# Redesigning a minibinder against a Sulfobacillus PspA-associated domain

Our target, from a Sulfobacillus PspA-associated domain-containing protein: MIVRILAEGQYDVDGATLDAIHRLDDEVMQAIMNNDAGRFHTLYGKLVALARTGRRIEPHEFAESDIILPAADTSLAEAKKLFSGTID

Our starting minibinder, 81 residues long: SPLSREELIERINELIEEFEDAALIVRESGLDSVDREAKIIKKKLDKYLENPEDFSVEELVEILQALEDFLKFFRRIFEKQ

Here is the predicted structure of the unmutated complex.
Amino acid sequence: MIVRILAEGQYDVDGATLDAIHRLDDEVMQAIMNNDAGRFHTLYGKLVALARTGRRIEPHEFAESDIILPAADTSLAEAKKLFSGTID
Amino acid sequence: SPLSREELIERINELIEEFEDAALIVRESGLDSVDREAKIIKKKLDKYLENPEDFSVEELVEILQALEDFLKFFRRIFEKQ
Repeated sequence: MIVRILAEGQYDVDGATLDAIHRLDDEVMQAIMNNDAGRFHTLYGKLVALARTGRRIEPHEFAESDIILPAADTSLAEAKKLFSGTID
Repeated sequence: SPLSREELIERINELIEEFEDAALIVRESGLDSVDREAKIIKKKLDKYLENPEDFSVEELVEILQALEDFLKFFRRIFEKQ
């Protein structure tokens, strides 16, 4: 499973790591909905760190991304826009 | 399956207008982390457009994959399901 982190690159993650990412994604969404910046920063940092444990994909490897994540330093304010489904 | 050099160039060229439109919207929306990716891609595209023949197949693949992922992300965020 190929994960791209915007402004960083691509990683090949296994199924166990992907499952952990999906569980963290639910908690990240809850932190966004609750406007909890501290919890958002902690949880999104963990999610990105899990993706980074994958094998770094090099440009010559011709890999399409299955999952695309905003940059690791995304703020809560930006995350609310990206994950609200009402960005105009 | 690997695309030929000519197919890569054709695919890149087909996405440029959509990318430019999307990048403008991202910048106007104040999405700084996404705009950073758009700026990285734009810098590569500017060099590509000056002389596509200077780019290796690997470099063309990198540009195309970044364009496709950026537009896929953009559509998910800005286009209704």

Let's begin with the site. The binder's second helix lay against target L6, A7, D73 and E78, while its third ran along target P59 to P70, beside R4. Every complex here was modeled, and every binding outcome is a prediction rather than a measurement. Each trial was compared with the best design so far, which I'll call the reference.

## Trial 1: Replacements at 36, 37 and 77

We begin with R to F at position 36, E to M at position 37 and I to V at position 77. The arginine had formed a salt bridge with target D73, the glutamate had hydrogen-bonded to target A7's backbone, and the isoleucine had touched target L82.

When the trio was evaluated for binding, the prediction was strongly unfavorable. The binder could not be placed reliably; removing those polar links may have unmoored it.

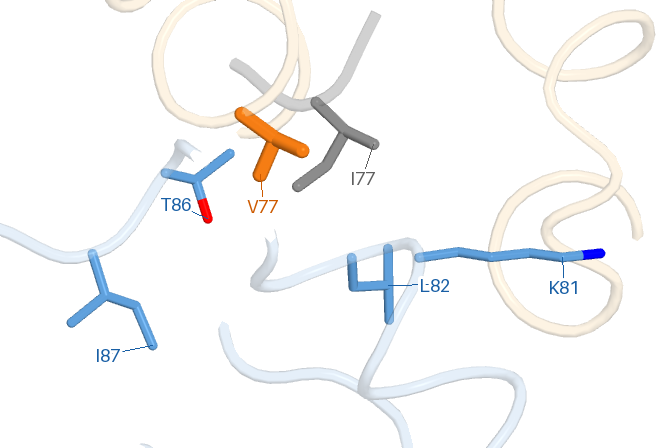
I to V at position 77 near target K81, L82, T86 and I87, with the old side chain gray, the new orange and the target blue. The close-ups each come from a single predicted structure, whose polar contacts are dashed; the text goes by what most predictions agree on, which may be fewer bonds.

## Trial 2: Replacements at 58 and 72

Next came E to Q at position 58, against target H60, and K to P at position 72, where lysine had touched target I68 and hydrogen-bonded to target S65's backbone.

Compared with the reference, this binder showed a predicted loss of affinity. Glutamine kept its contact, but proline held none. Lacking a backbone amide hydrogen, proline may also have disturbed the helix.

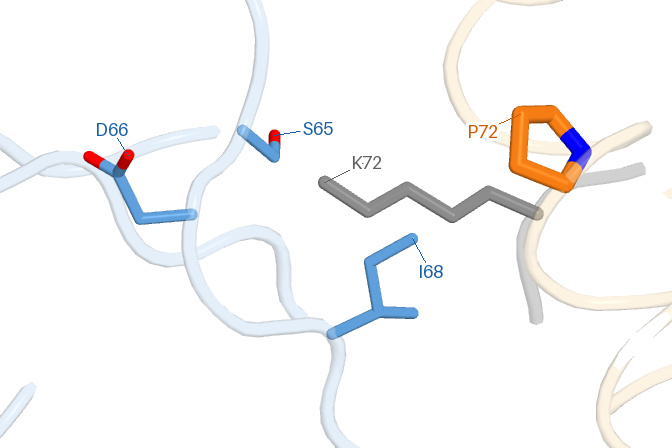
K to P at position 72, with target S65, D66 and I68.

## Trial 3: Replacements at 57 and 62

Here we had V to E at position 57, which lacked a lasting target contact, and E to K at position 62, beside target P59.

For this variant, predicted affinity fell. Position 57 stayed uninvolved and lysine still met target P59, so the contacts don't explain the drop.

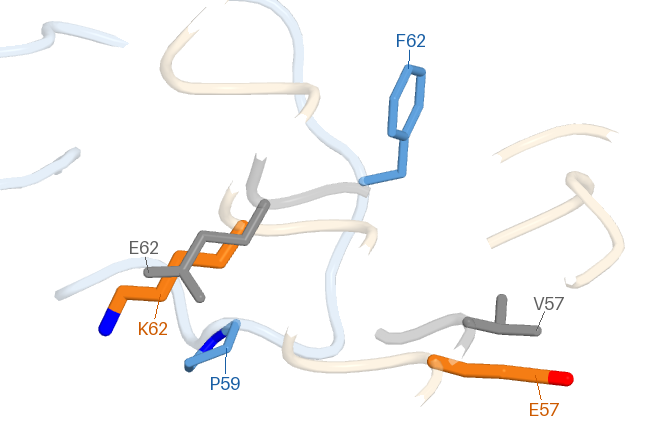
E to K at position 62 and V to E at position 57, with target P59 and F62.

## Trial 4: Replacements at 31 and 77

Now take L to Y at position 31 and I to M at position 77. Both originals had touched target L82, and the leucine also target E78 and K81.

The computed verdict on binding was unfavorable. Methionine kept its contact, while tyrosine lost target E78, perhaps because a broad ring fitted less neatly.

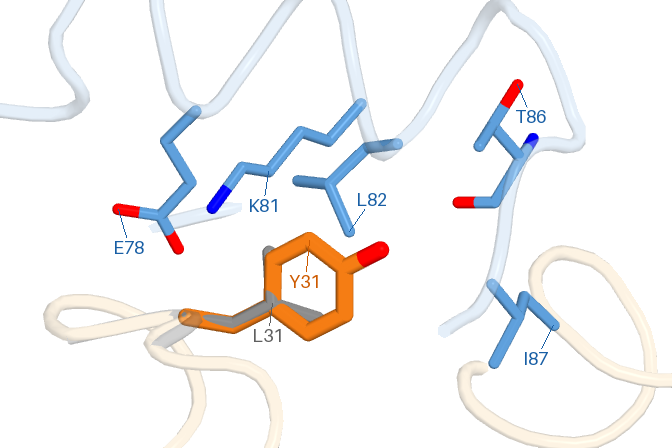
L to Y at position 31, with target E78, K81, L82, T86 and I87.

## Trial 5: Replacements at 32, 62 and 72

This trial combined D to R at position 32, E to V at position 62 and K to L at position 72. The originals had met target E78, P59, and S65 with I68, respectively.

Against the reference, the model showed an affinity loss. Arginine and valine kept their partners, but leucine only grazed target I68. Its side chain cannot hydrogen-bond to target S65, a plausible contributor.

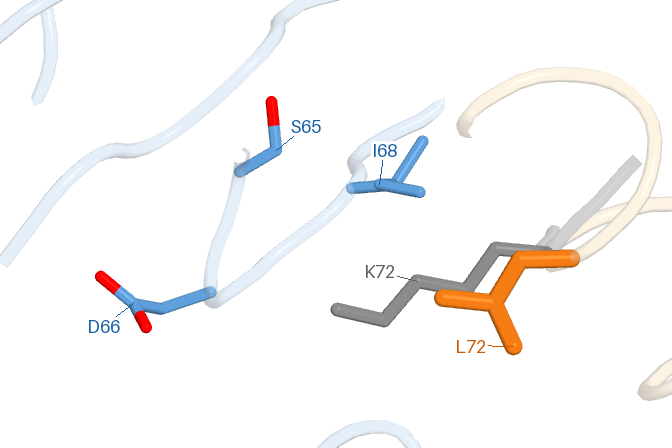
K to L at position 72, with target S65, D66 and I68.

## Trial 6: Replacements at 36 and 62

Then came R to K at position 36, the partner of target A7 and D73, and E to S at position 62, next to target P59.

Predicted affinity stayed about level. Lysine preserved the salt bridge, suggesting that either positive side chain would serve. Serine's contact with target P59 was faint.

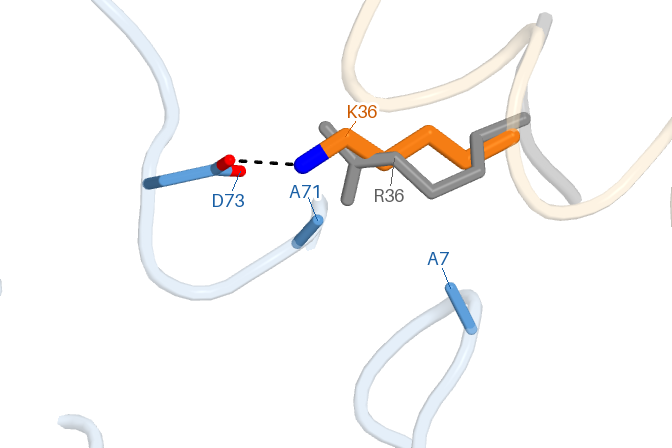
R to K at position 36, with target A7, A71 and D73.

## Trial 7: Replacements at 32, 66 and 78

Consider D to R at position 32, A to G at position 66 and F to E at position 78. The aspartate's backbone had bonded to target E78, the alanine had brushed target R4, and the phenylalanine had held no contact.

The predicted effect on binding was neutral. Arginine gained a salt bridge to target D73, but binder S33 lost a hydrogen bond to target E78, possibly offsetting it.

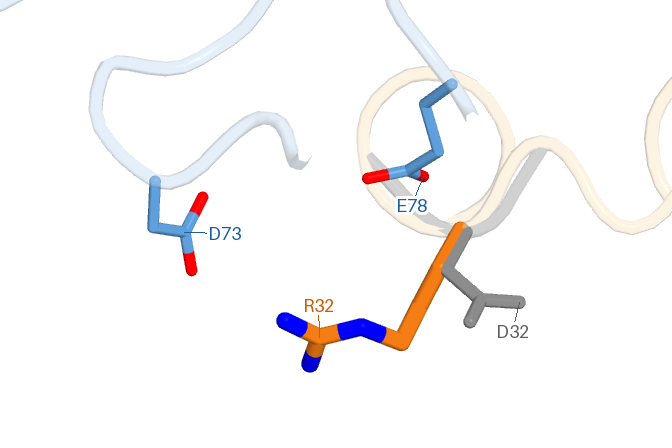
D to R at position 32, with target D73 and E78.

## Trial 8: Replacements at 69 and 78

Next were D to L at position 69 and F to W at position 78. The aspartate had salt-bridged target R4, hydrogen-bonded to target S65 and touched target I68; the phenylalanine had no stable partner.

This binder showed a large predicted loss against the reference, and no dependable binding arrangement emerged. Leucine probably left target R4 without its countercharge, though tryptophan may have contributed.

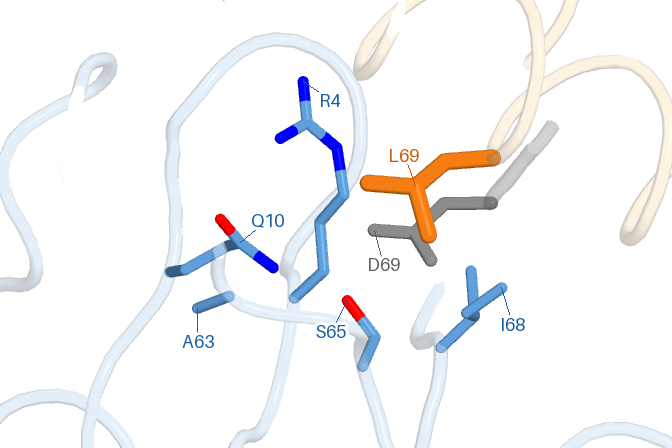
D to L at position 69, with target R4, Q10, A63, S65 and I68.

## Trial 9: Replacements at 58 and 76

We move to E to I at position 58, against target H60, and R to K at position 76, which had skimmed target I68.

Modeled affinity held roughly steady. Isoleucine still met target H60, so charge seemed dispensable there, and lysine gave up only a marginal contact.

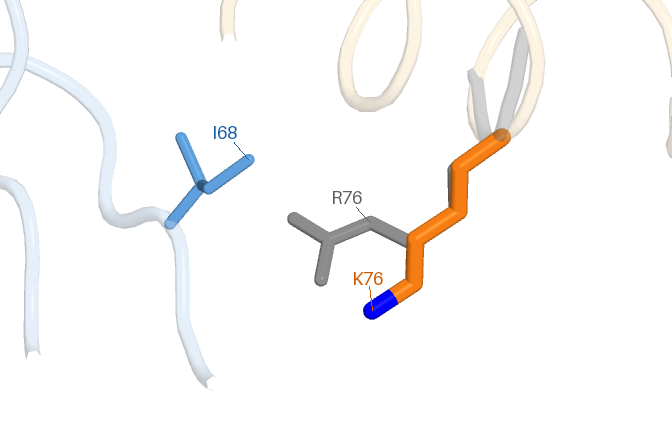
R to K at position 76, with target I68.

## Trial 10: Replacements at 25, 32 and 36

Here were I to R at position 25, D to P at position 32 and R to K at position 36. The isoleucine had no regular contact, the aspartate's backbone had bonded to target E78, and the arginine had paired with target D73.

The prediction was favorable, and this became the reference. Proline rested against target E78, lysine kept the salt bridge, and the new arginine stayed uninvolved. Proline may have steadied the helix's start while removing a negative charge near target E78, but it was never tested alone.

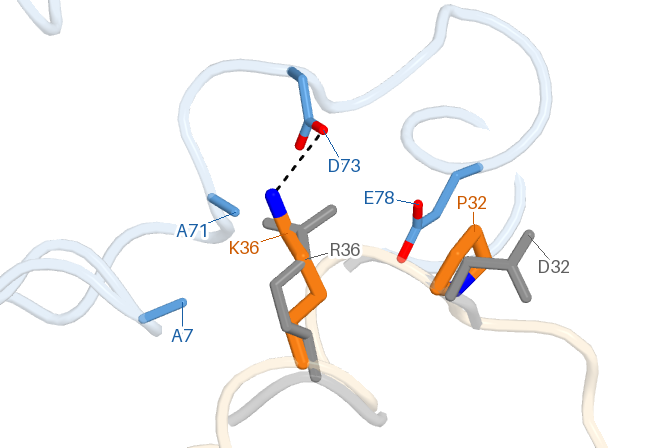
R to K at position 36 and D to P at position 32, with target A7, A71, D73 and E78.

## Trial 11: Replacements at 58 and 69

Now consider E to A at position 58, beside target H60, and D to N at position 69, the partner of target R4 and S65.

Relative to the reference, computed affinity showed a steep loss. Alanine kept its contact. Asparagine still touched target R4 and I68, but the salt bridge and hydrogen bond vanished. Since its shape resembles aspartate's, charge was probably what mattered.

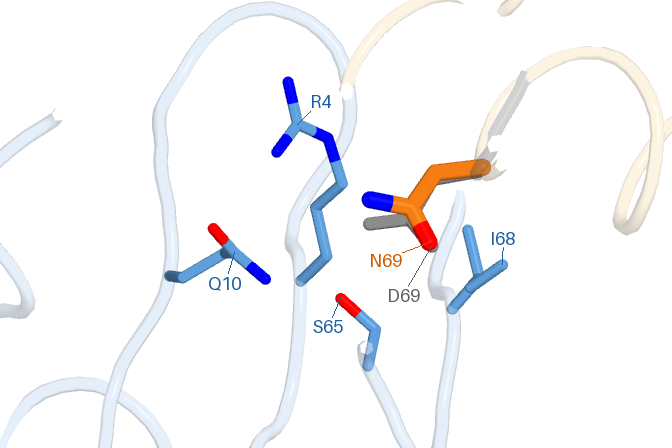
D to N at position 69, with target R4, Q10, S65 and I68.

## Trial 12: Replacements at 65 and 66

This trial paired Q to E at position 65 with A to V at position 66. The glutamine had touched target F62 and bonded to target A63's backbone; the alanine had brushed target R4.

Predicted affinity declined, although glutamate added a hydrogen bond to target F62's backbone. The contacts offer no explanation, though valine's poor helix propensity might.

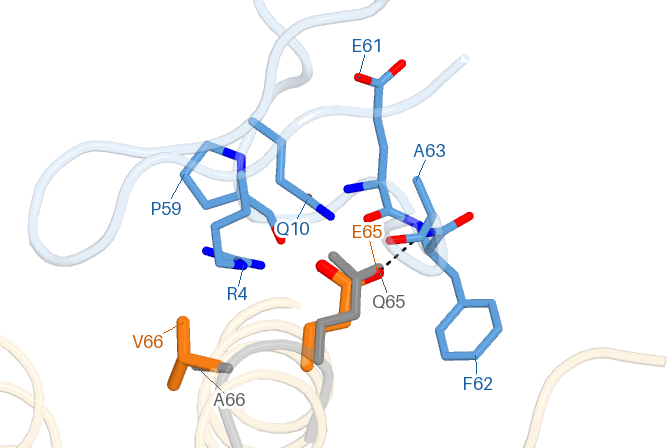
Q to E at position 65 and A to V at position 66, with target R4, Q10, P59, E61, F62 and A63.

## Trial 13: Replacements at 66 and 76

Next came A to L at position 66 and R to Q at position 76, where the originals had grazed target R4 and I68, respectively.

The computed call was neutral. Leucine made no firmer contact and glutamine held none, suggesting both positions were peripheral.

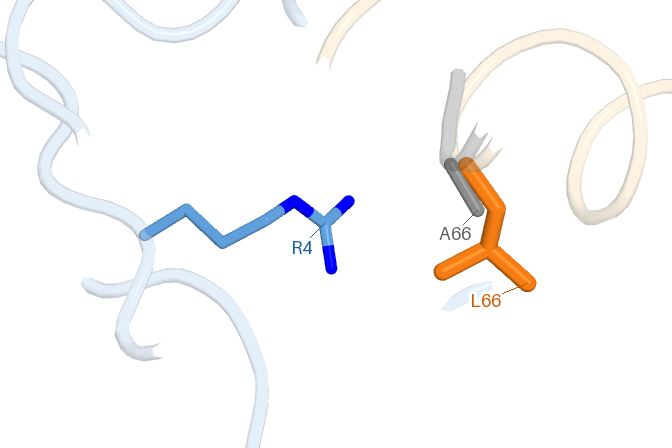
A to L at position 66, with target R4.

## Trial 14: Replacements at 3 and 56

Take L to F at position 3 and S to P at position 56, both loop positions without lasting target contacts.

This binder showed a predicted affinity gain and became the reference. The phenylalanine and neighboring binder P2 now met target F62. Covering that aromatic ring probably helped, although the new proline may have stiffened its loop.

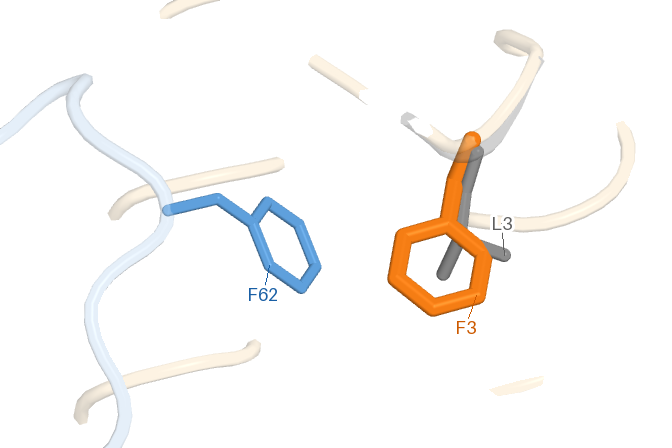
L to F at position 3, with target F62.

## Trial 15: Replacements at 65 and 68

Here we had Q to S at position 65, against target F62 and A63, and E to I at position 68, which had no stable partner.

Predicted affinity rose, and both replacements were carried forward. Serine added hydrogen bonds to target R4 and Q10, while isoleucine settled against target F62 and E64. A compact hydroxyl and extra nonpolar cover could each have helped.

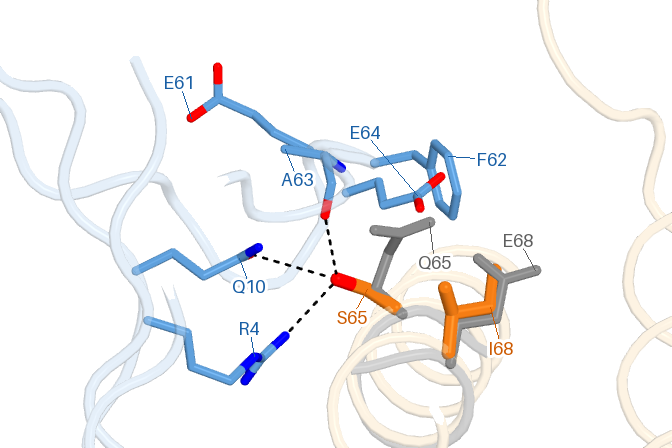
Q to S at position 65 and E to I at position 68, with target R4, Q10, E61, F62, A63 and E64.

## Trial 16: Replacements at 61 and 62

Then came V to I at position 61, against target H60, E61 and F62, and E to D at position 62, against target P59.

The modeled effect was neutral. Only the contact with target E61 disappeared, so this edge apparently tolerated conservative replacements.

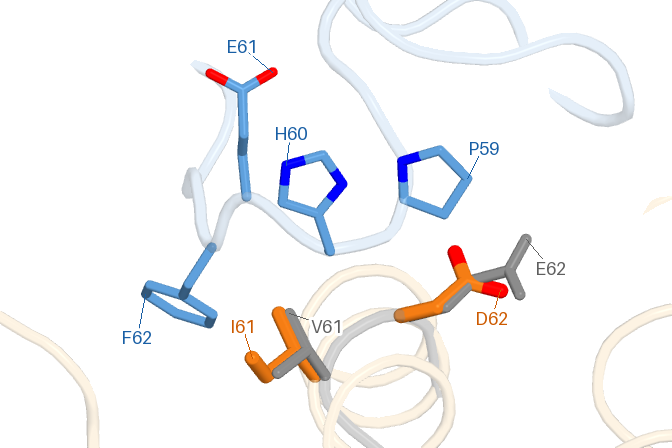
V to I at position 61 and E to D at position 62, with target P59, H60, E61 and F62.

## Trial 17: Replacements at 64, 73 and 81

This trial brought L to R at position 64, F to Q at position 73 and Q to K at position 81. The leucine had touched target F62, the phenylalanine had nestled among target L6, I68, P70 and L82, and the glutamine had no partner.

Against the reference, predicted affinity showed a severe loss. Arginine still met target F62, but the new glutamine retained only target I68. Stripping the ring from that hydrophobic patch was the likeliest cause.

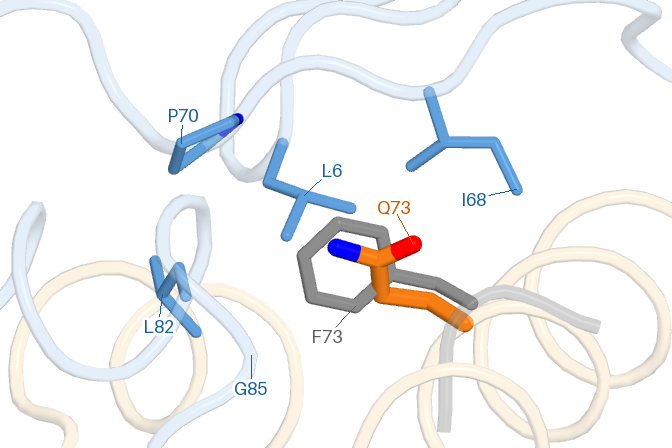
F to Q at position 73, with target L6, I68, P70, L82 and G85.

## Trial 18: Replacements at 69 and 72

Now take D to R at position 69 and K to R at position 72. The aspartate had linked target R4, Q10 and S65; the lysine had engaged target E64, S65 and I68.

Computed affinity fell sharply, and the binder's placement became uncertain. Arginine at 69 would presumably repel target R4.

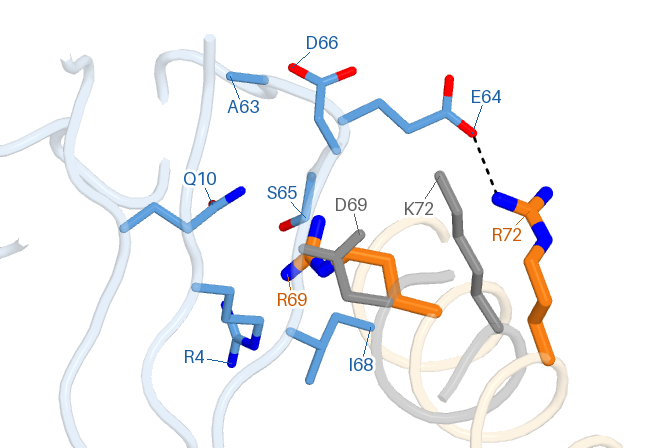
D to R at position 69 and K to R at position 72, with target R4, Q10, A63, E64, S65, D66 and I68.

## What this target wants

The best design carried the replacements from trials 10, 14 and 15, and was predicted to bind far better than the start, with a confidently modeled interface.

Its sequence: SPFSREELIERINELIEEFEDAALRVRESGLPSVDKEAKIIKKKLDKYLENPEDFPVEELVEILSALIDFLKFFRRIFEKQ

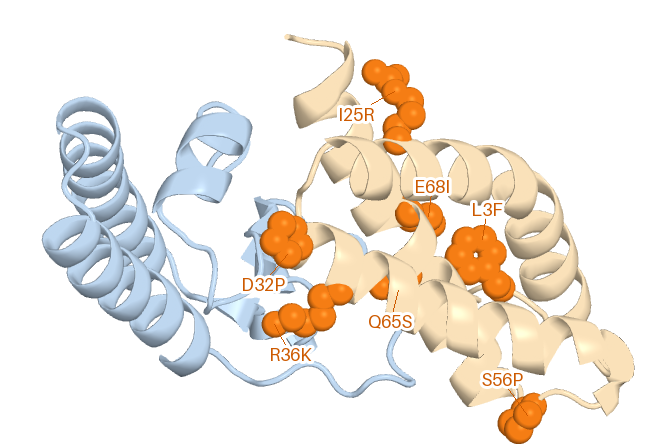
The final complex, with the target pale blue, the binder pale orange and side chains that differ from the start as orange spheres.

So what did the predictions favor? Remembering that replacements always came in groups, they pointed to aspartate at binder 69 facing target R4, and phenylalanine at binder 73 in the hydrophobic patch, with binder L31 and I77 against target L82. They favored binder F3 and I68 around target F62, a small hydroxyl at 65, proline at 32, a positive charge at 36 and lysine at 72.

They argued against neutralizing or reversing the charge at binder 69, making 73 polar, making 36 and 37 hydrophobic together, or putting proline or leucine at 72.